The target was a DUF5675 domain-containing protein from Sphingobacterium.

Target sequence: MEIEVKRSRQGKNSTLSALYIDGEQVCYVLEDSVRDEKIKGSTAIPAGRYKLAFRHYGRMHGRYHRLFPDFHKGMIQLMDVPNFSYIYIHMGNNFSDTAGCLLVGQKVKYFKKQKEYEIRQSRKAYVALYKRLAAAMEKGEVFIKIHELSSWGNELSS

Starting minibinder: VDFSRFDFDTPEGAYDVFELLLARGDKRLLREVLRYLRRKYGDRFARKFRNFYGWYLRTFLDD

The predicted pose of the binder on its target:
Amino acid sequence: MEIEVKRSRQGKNSTLSALYIDGEQVCYVLEDSVRDEKIKGSTAIPAGRYKLAFRHYGRMHGRYHRLFPDFHKGMIQLMDVPNFSYIYIHMGNNFSDTAGCLLVGQKVKYFKKQKEYEIRQSRKAYVALYKRLAAAMEKGEVFIKIHELSSWGNELSS
Amino acid sequence: VDFSRFDFDTPEGAYDVFELLLARGDKRLLREVLRYLRRKYGDRFARKFRNFYGWYLRTFLDD
């Protein structure tokens, strides 16, 4: 299985993307800004193709499992990300809710004065996506392909 | 507390600090962490870390 994240818009501190499974958009993704050189805690990961794996240990999984005991058995980690450690698919609403992770949501909110994107319904999007990805990861290898930011203007649904 | 032993630049390292802050329940310790981060990494990093902790509390403790 291969899922695709297509970067389409950049706010002041964030990168907005759409996530696709088999050509169907299933949610939005919010990341830190794309940069030529990493700024600690404030940089999106490089575009590329990454294997997904469970991380069954650590404090993040512990908190997610307490919140979702019925199905959450490990963080979904992007493996072998250059110069980054512990990059997860993650809940959150804005660029401050992560240190390079991929935040997922069902809705986009744009703050015109701040020139900043945020996402909403992150818990709903996360639970739905996690269950699909975890099921696929139990059956075989799952990869995520992150496509570099496009220059064509793309109007995203709110 | 020896803040140099923590990896503030990773999600797991940040979570380690969040759990220490919760275990201590001491607002003074949070101020000390933020002062350390401002000195070492600058104001933007420290502000982002504080916001990340705020999100952590709202997501896992105040839901």
């Amino acid at each position: 299985m291969e899922i695709e994240v297509k970067r389409s818009r950049q706010g002041k501190n964030s990168t907005l993307s759409a996530l696709y499974i088999d050509g169907e958009q299933v949610c939005y993704v919010l990341e830190d800004s794309v940069r030529d050189e990493k700024i600690k805690g404030s940089t999106a990961i490089p575009a590329g193709r990454y294997k997904l794996a469970f991380r069954h240990y650590g404090r993040m999984h512990g908190r997610y499992h307490r919140l979702f005991p019925d199905f959450h058995k490990g963080m979904i980690q992007l493996m072998d990300v250059p110069n980054f450690s512990y990059i997860y698919i993650h809940m959150g609403n804005n660029f401050s809710d992560t240190a390079g992770c991929l935040l997922v949501g069902q809705k986009v909110k744009y703050f015109k004065k701040q020139k900043e994107y945020e996402i909403r319904q992150s818990r709903k999007a996360y639970v739905a996506l996690y269950k699909r990805l975890a099921a696929a990861m139990e059956k075989g290898e799952v990869f995520i392909k992150i496509h570099e930011l496009s220059s064509w203007g793309n109007e995203l649904s709110s | 507390v020896d803040f140099s032993r923590f990896d503030f630049d990773t999600p797991e390292g940040a979570y380690d600090v969040f759990e220490l802050l919760l275990a201590r329940g001491d607002k003074r310790l949070l101020r000390e962490v933020l002062r350390y981060l401002r000195r070492k990494y600058g104001d933007r990093f420290a502000r982002k870390f504080r916001n990340f902790y705020g999100w952590y509390l709202r997501t896992f403790l105040d839901d």

All structures and outcomes described here were computed, not measured in an experiment.

## Design 1: Phe52Pro

Phe52Pro changed helix 3 of the starting binder, which had no reliable placement on the target. When it was introduced, the predicted complex was weaker, and the start remained the current lead. The placement stayed uncertain, so contacts offered no explanation, although proline often disrupts helices.

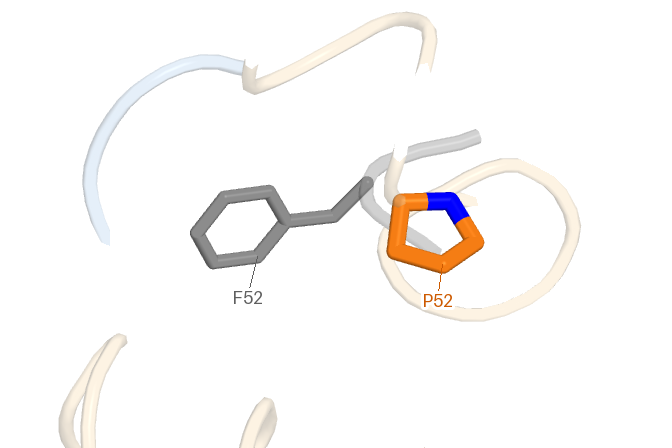
Phe52Pro, with the old binder laid onto the new pose, the old side chain gray and the new orange; target residues, otherwise blue, were too distant to draw. The close-ups each come from a single predicted structure, whose polar contacts are dashed; the text follows the consensus of the predictions, so the two can differ.

## Design 2: Asp63Gln

Asp63Gln neutralized the binder's last side chain, whose contacts were unknown. It tightened predicted binding and was kept. The binder now adopted a defined pose, but Gln63 made no lasting contact that would explain the gain.

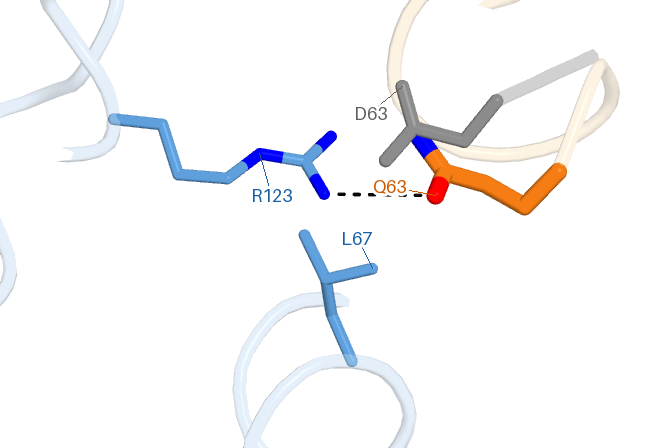
Asp63Gln, with target Leu67 and Arg123.

## Design 3: Pro11Asp

Pro11Asp replaced a helix 1 proline that rested against target Met60, Tyr86, Ala99 and Cys101. The modelled interaction was strongly favoured, and this design became the current lead. Asp11 hydrogen-bonded to target His90, Thr98 and the Ala99 backbone while still touching Met60 and Cys101. Satisfying these polar groups probably outweighed the contacts with His90 that binder Tyr15 and Trp55 lost.

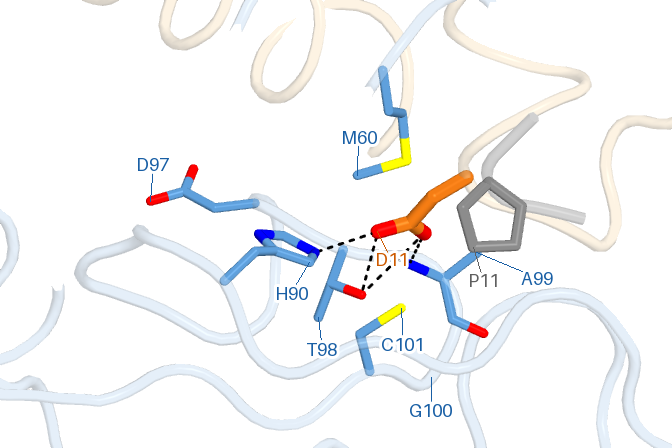
Pro11Asp, with target Met60, His90, Thr98, Ala99 and Cys101.

## Design 4: Asp11Gly and Arg44Glu

Asp11Gly removed that hydrogen-bonding side chain, and Arg44Glu reversed the charge of a helix 3 residue hydrogen-bonded to target Asn13. What the pair produced was weaker predicted binding, so both were dropped. Gly11 only grazed target Met60 and Ala99, and Glu44 found no stable partner. Lost hydrogen bonds at either site could have been responsible.

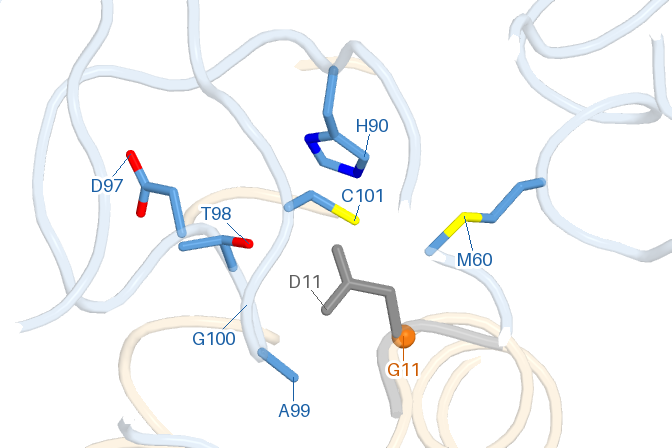
Asp11Gly, with target Met60, His90, Thr98 and Ala99.

## Design 5: Tyr15Phe and Glu19Ser

Tyr15Phe and Glu19Ser altered helix 1, where the tyrosine lay against target Arg59 and Met60, and the glutamate touched Arg59 and formed a salt bridge with Arg63. When both were introduced, the predicted complex was tighter, and they were carried forward. Phe15 added contact with Arg63, while Ser19 still touched Arg59 but lost the salt bridge. Better ring packing may have compensated, though neither replacement was tested alone.

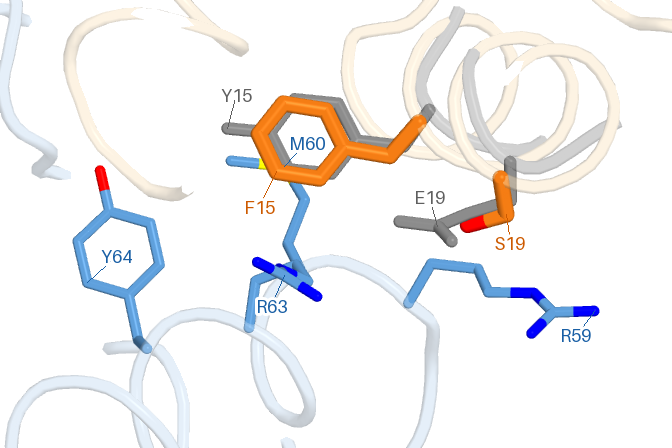
Tyr15Phe and Glu19Ser, with target Arg59, Met60, Arg63 and Tyr64.

## Design 6: Arg5Lys, Ser19Asp and Leu22Arg

Ser19Asp changed the serine beside target Arg59, while Arg5Lys in a loop and Leu22Arg in helix 1 replaced residues without persistent target contacts. Engineered into the current lead, the three tightened predicted binding and were all kept.

Asp19 formed salt bridges with target Arg59 and Arg63, and binder Gln63 now hydrogen-bonded to the side chain and backbone of target Arg63. Lys5 stayed unengaged, Arg22 brought a like charge near Arg63, and binder Phe60 lost contact with target Met91. An acid between the arginines plausibly outweighed these costs, but its contribution was not isolated.

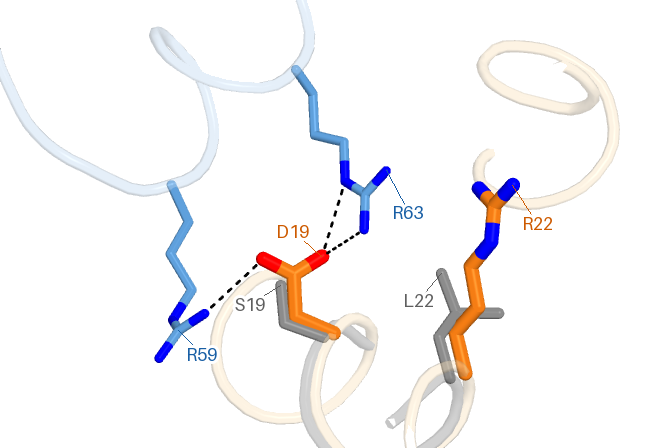
Ser19Asp and Leu22Arg, with target Arg59 and Arg63.

## Design 7: Glu12Ser

Glu12Ser shortened a helix 1 residue that formed a salt bridge with target Arg55 and hydrogen-bonded to Tyr88 and the backbone of Arg59 and Met60. Under this replacement, the modelled interaction was disfavoured, and the current lead stood. Ser12 retained only a contact with target Tyr86, probably lacking the reach and charge to serve the other partners.

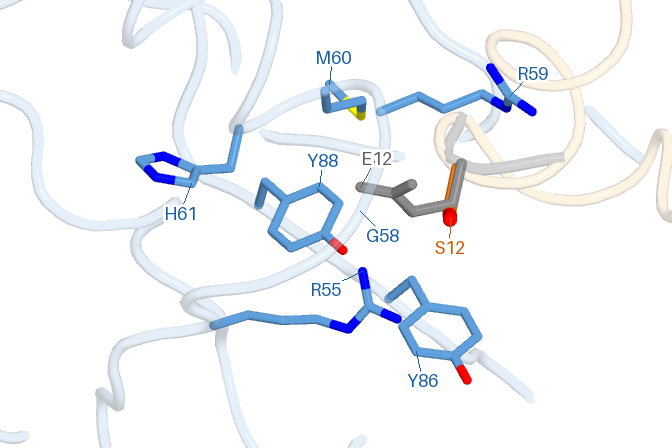
Glu12Ser, with target Arg55, Arg59, Met60, Tyr86 and Tyr88.

## Design 8: Phe52Asp

Phe52Asp put an acid where a helix 3 ring lay across target Ser96, Asp97 and Thr98. It produced much weaker predicted binding and was discarded. The binder could no longer be placed reliably, perhaps because it had lost the ring's packing and brought a negative charge toward Asp97.

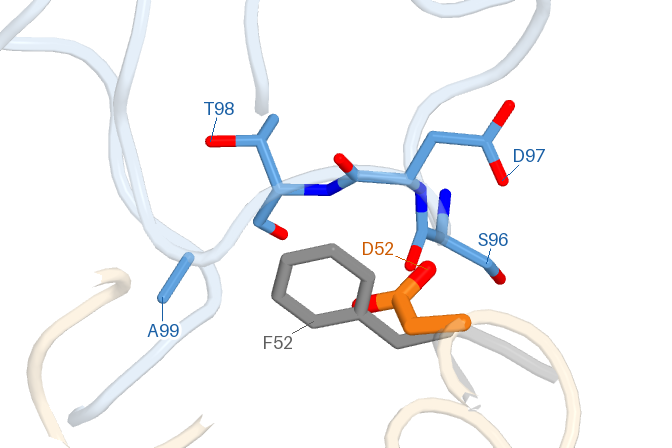
Phe52Asp laid onto the earlier pose, with target Ser96, Asp97, Thr98 and Ala99.

## Design 9: Phe45Glu

Phe45Glu replaced a helix 3 ring that leaned on target Lys40. When it was introduced, the predicted complex was far weaker, so Phe45 stayed. Glu45 hydrogen-bonded to target Ser42 instead of pairing with the lysine, and binder Gln63 let go of target Arg63. A lysine has a long hydrocarbon stem, which the ring probably suited better.

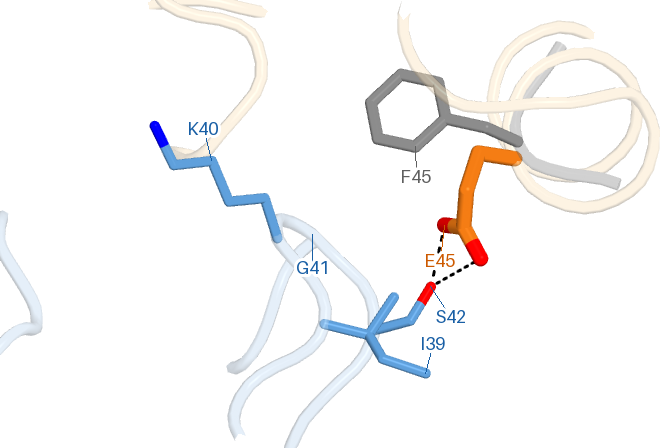
Phe45Glu, with target Ile39, Lys40, Gly41 and Ser42.

## Design 10: Tyr41Leu, Phe45Tyr and Gln63Phe

Tyr41Leu in helix 2 and Phe45Tyr changed the rings against target Lys40, while Gln63Phe replaced the terminal residue touching target Arg63 and Arg66. Built into the current lead, they loosened predicted binding and were not kept. Leu41 and Tyr45 only brushed Lys40, and Phe63 held no lasting contact. Poorer packing, loss of the glutamine's hydrogen bonds, or both may have mattered.

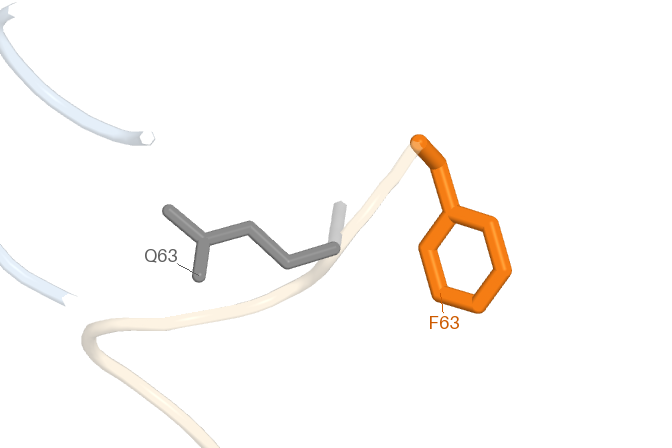
Gln63Phe, with the old binder laid onto the new pose and no target residue near enough to draw.

## Design 11: Asp9Ser, Phe15Tyr and Tyr56Phe

Asp9Ser changed a loop residue that paired with target Lys38 and hydrogen-bonded to the Gly41 backbone. Phe15Tyr restored a hydroxyl to the ring beside target Arg59, Met60 and Arg63, and Tyr56Phe removed one from a helix 3 residue hydrogen-bonded to Arg63. The modelled interaction was disfavoured, and all three were dropped.

Both rings kept their packing partners, but Phe56 lost the hydrogen bond and Ser9 merely touched target Lys40. The missing polar contacts were the likely cost, though their shares could not be separated.

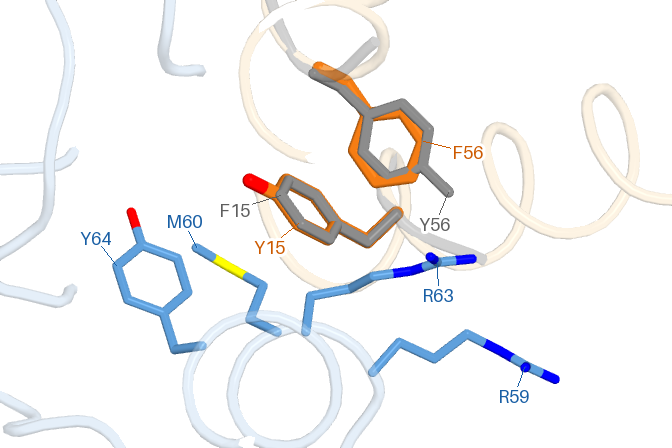
Phe15Tyr and Tyr56Phe, with target Arg59, Met60, Arg63 and Tyr64.

## Design 12: Tyr56Asp

Tyr56Asp replaced the tyrosine that both rested on and hydrogen-bonded to target Arg63. What it produced was far weaker predicted binding, and Tyr56 was retained. No dependable pose remained. Although an acid might seem a natural partner for arginine, aspartate probably could not supply the ring's reach or surface.

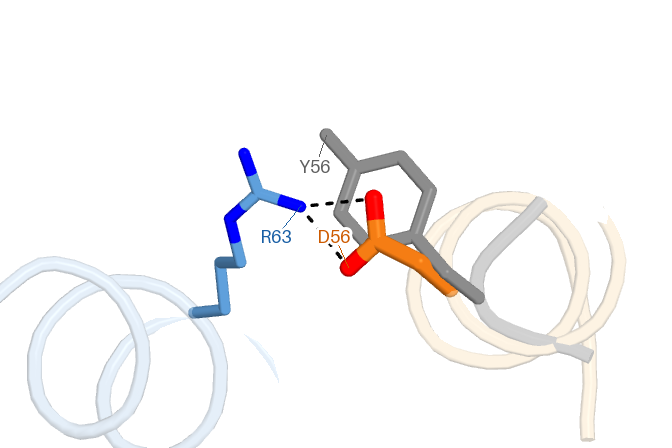
Tyr56Asp, with target Arg63.

## Design 13: Tyr41Phe

Tyr41Phe removed the hydroxyl from the helix 2 ring against target Lys40. When it was introduced, the predicted complex was about as tight as before, and the current lead was unchanged. Phe41 still lay against Lys40, suggesting that the hydroxyl contributed little.

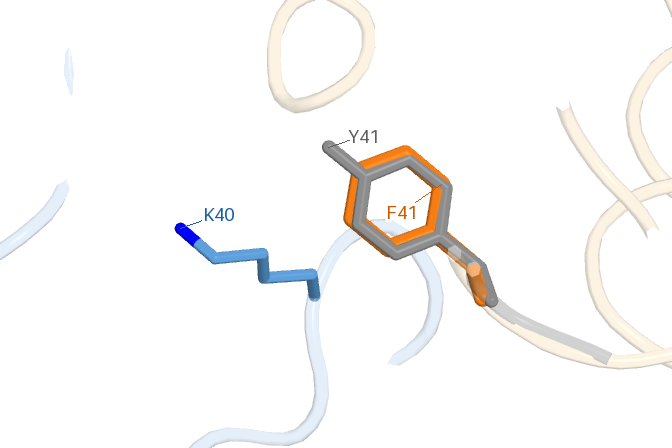
Tyr41Phe, with target Lys40.

## Design 14: Phe52Leu

Phe52Leu exchanged the ring over target Ser96, Asp97 and Thr98 for a smaller hydrophobic group. Engineered into the current lead, it greatly loosened predicted binding and was rejected. Leu52 reached only Asp97, and binder Asp9 traded its hydrogen bond to target Gly41 for a salt bridge with Lys40. Hydrophobicity alone apparently could not substitute for a broad, flat ring.

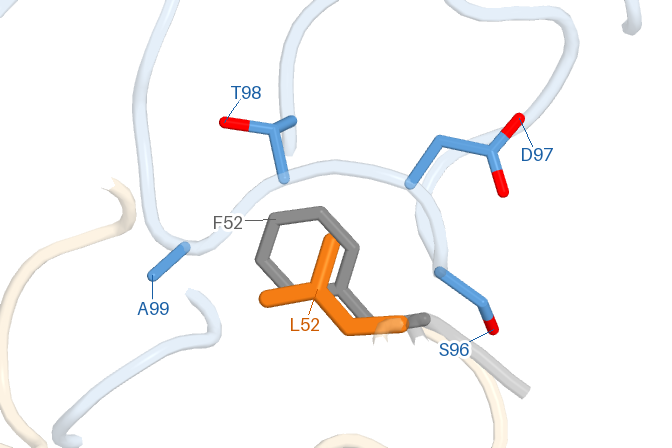
Phe52Leu, with target Ser96, Asp97, Thr98 and Ala99.

## Design 15: Arg44Tyr and Trp55Val

Arg44Tyr and Trp55Val altered helix 3, where the arginine hydrogen-bonded to target Asn13 near the like charge of Arg35, and the tryptophan covered target Met91, Gly92 and Asp97. Under this pair, the modelled interaction was strongly disfavoured, and neither was kept. Tyr44 preserved the hydrogen bond and added packing against target Asn13 and Phe95, whereas Val55 touched only Asp97. That made the missing tryptophan the likelier cause, without proving it.

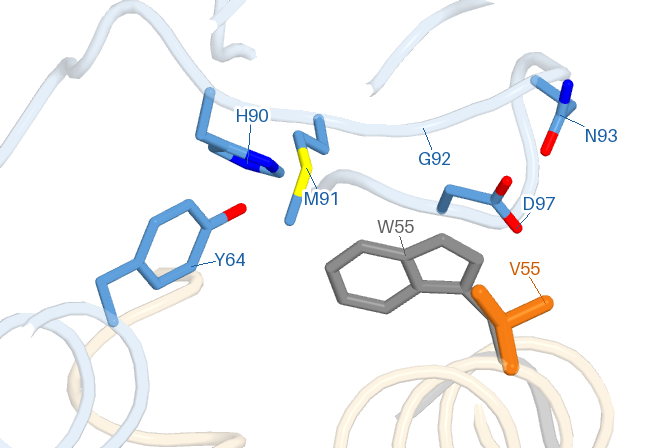
Trp55Val, with target His90, Met91, Gly92 and Asp97.

## Design 16: Phe15Ile and Trp55Ser

Phe15Ile removed the ring against target Arg59, Met60 and Arg63, and Trp55Ser removed the one over target Met91, Gly92 and Asp97. Together they produced much weaker predicted binding and were discarded. Ile15 no longer reached Arg63, Ser55 only hydrogen-bonded to Asp97, and binder Gln63 lost its hydrogen bonds to target Arg63. Reduced aromatic surface at either position could have contributed.

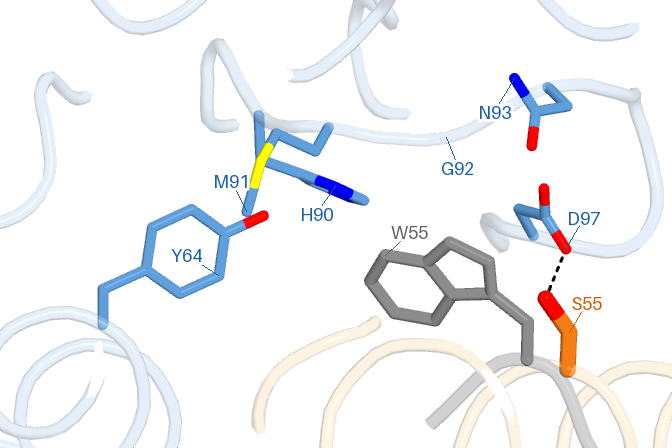
Trp55Ser, with target His90, Met91, Gly92 and Asp97.

## What the predictions favoured

Design 6 was the best overall, with far better predicted binding than the start. It carried Arg5Lys, Pro11Asp, Tyr15Phe, Glu19Asp (by way of serine), Leu22Arg and Asp63Gln.

Final sequence: VDFSKFDFDTDEGAFDVFDLLRARGDKRLLREVLRYLRRKYGDRFARKFRNFYGWYLRTFLDQ

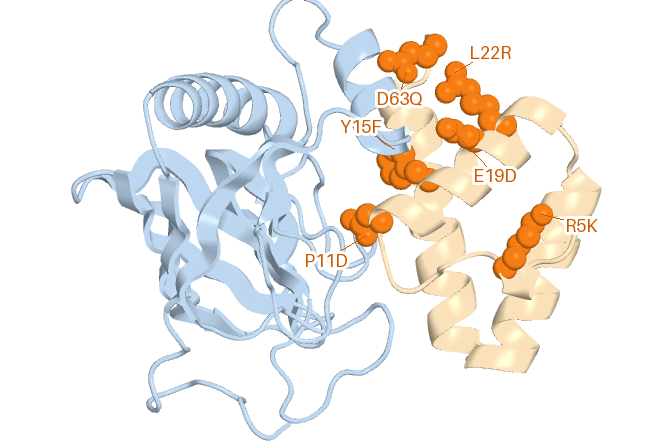
The final complex, with the target pale blue, the binder pale orange and side chains that differ from the start as orange spheres.

In and just before helix 1, the predictions favoured acidic side chains with specific partners. Single replacements supported binder Asp11 at target His90, Thr98 and Ala99, and binder Glu12 at target Arg55, Tyr88 and the nearby backbone. Support came only from combined replacements for binder Asp9 at target Lys38, and for binder Asp19 and the Phe15 ring at target Arg59 and Arg63.

Along helix 3, they favoured aromatic rings: Phe45 against target Lys40, Phe52 across target Ser96 to Thr98, Tyr56 against target Arg63 and, less certainly, Trp55 over target Met91 and Gly92. In helix 2, position 41 accepted either tyrosine or phenylalanine. Binder Lys48, paired with target Asp32, and binder Asp16, paired with target Arg59, also belonged to the modelled interface but were never varied.

The predictions argued against trimming the acids at positions 11 and 12, putting proline at position 52, or exchanging the helix 3 rings for smaller or acidic side chains, even beside a positively charged target residue.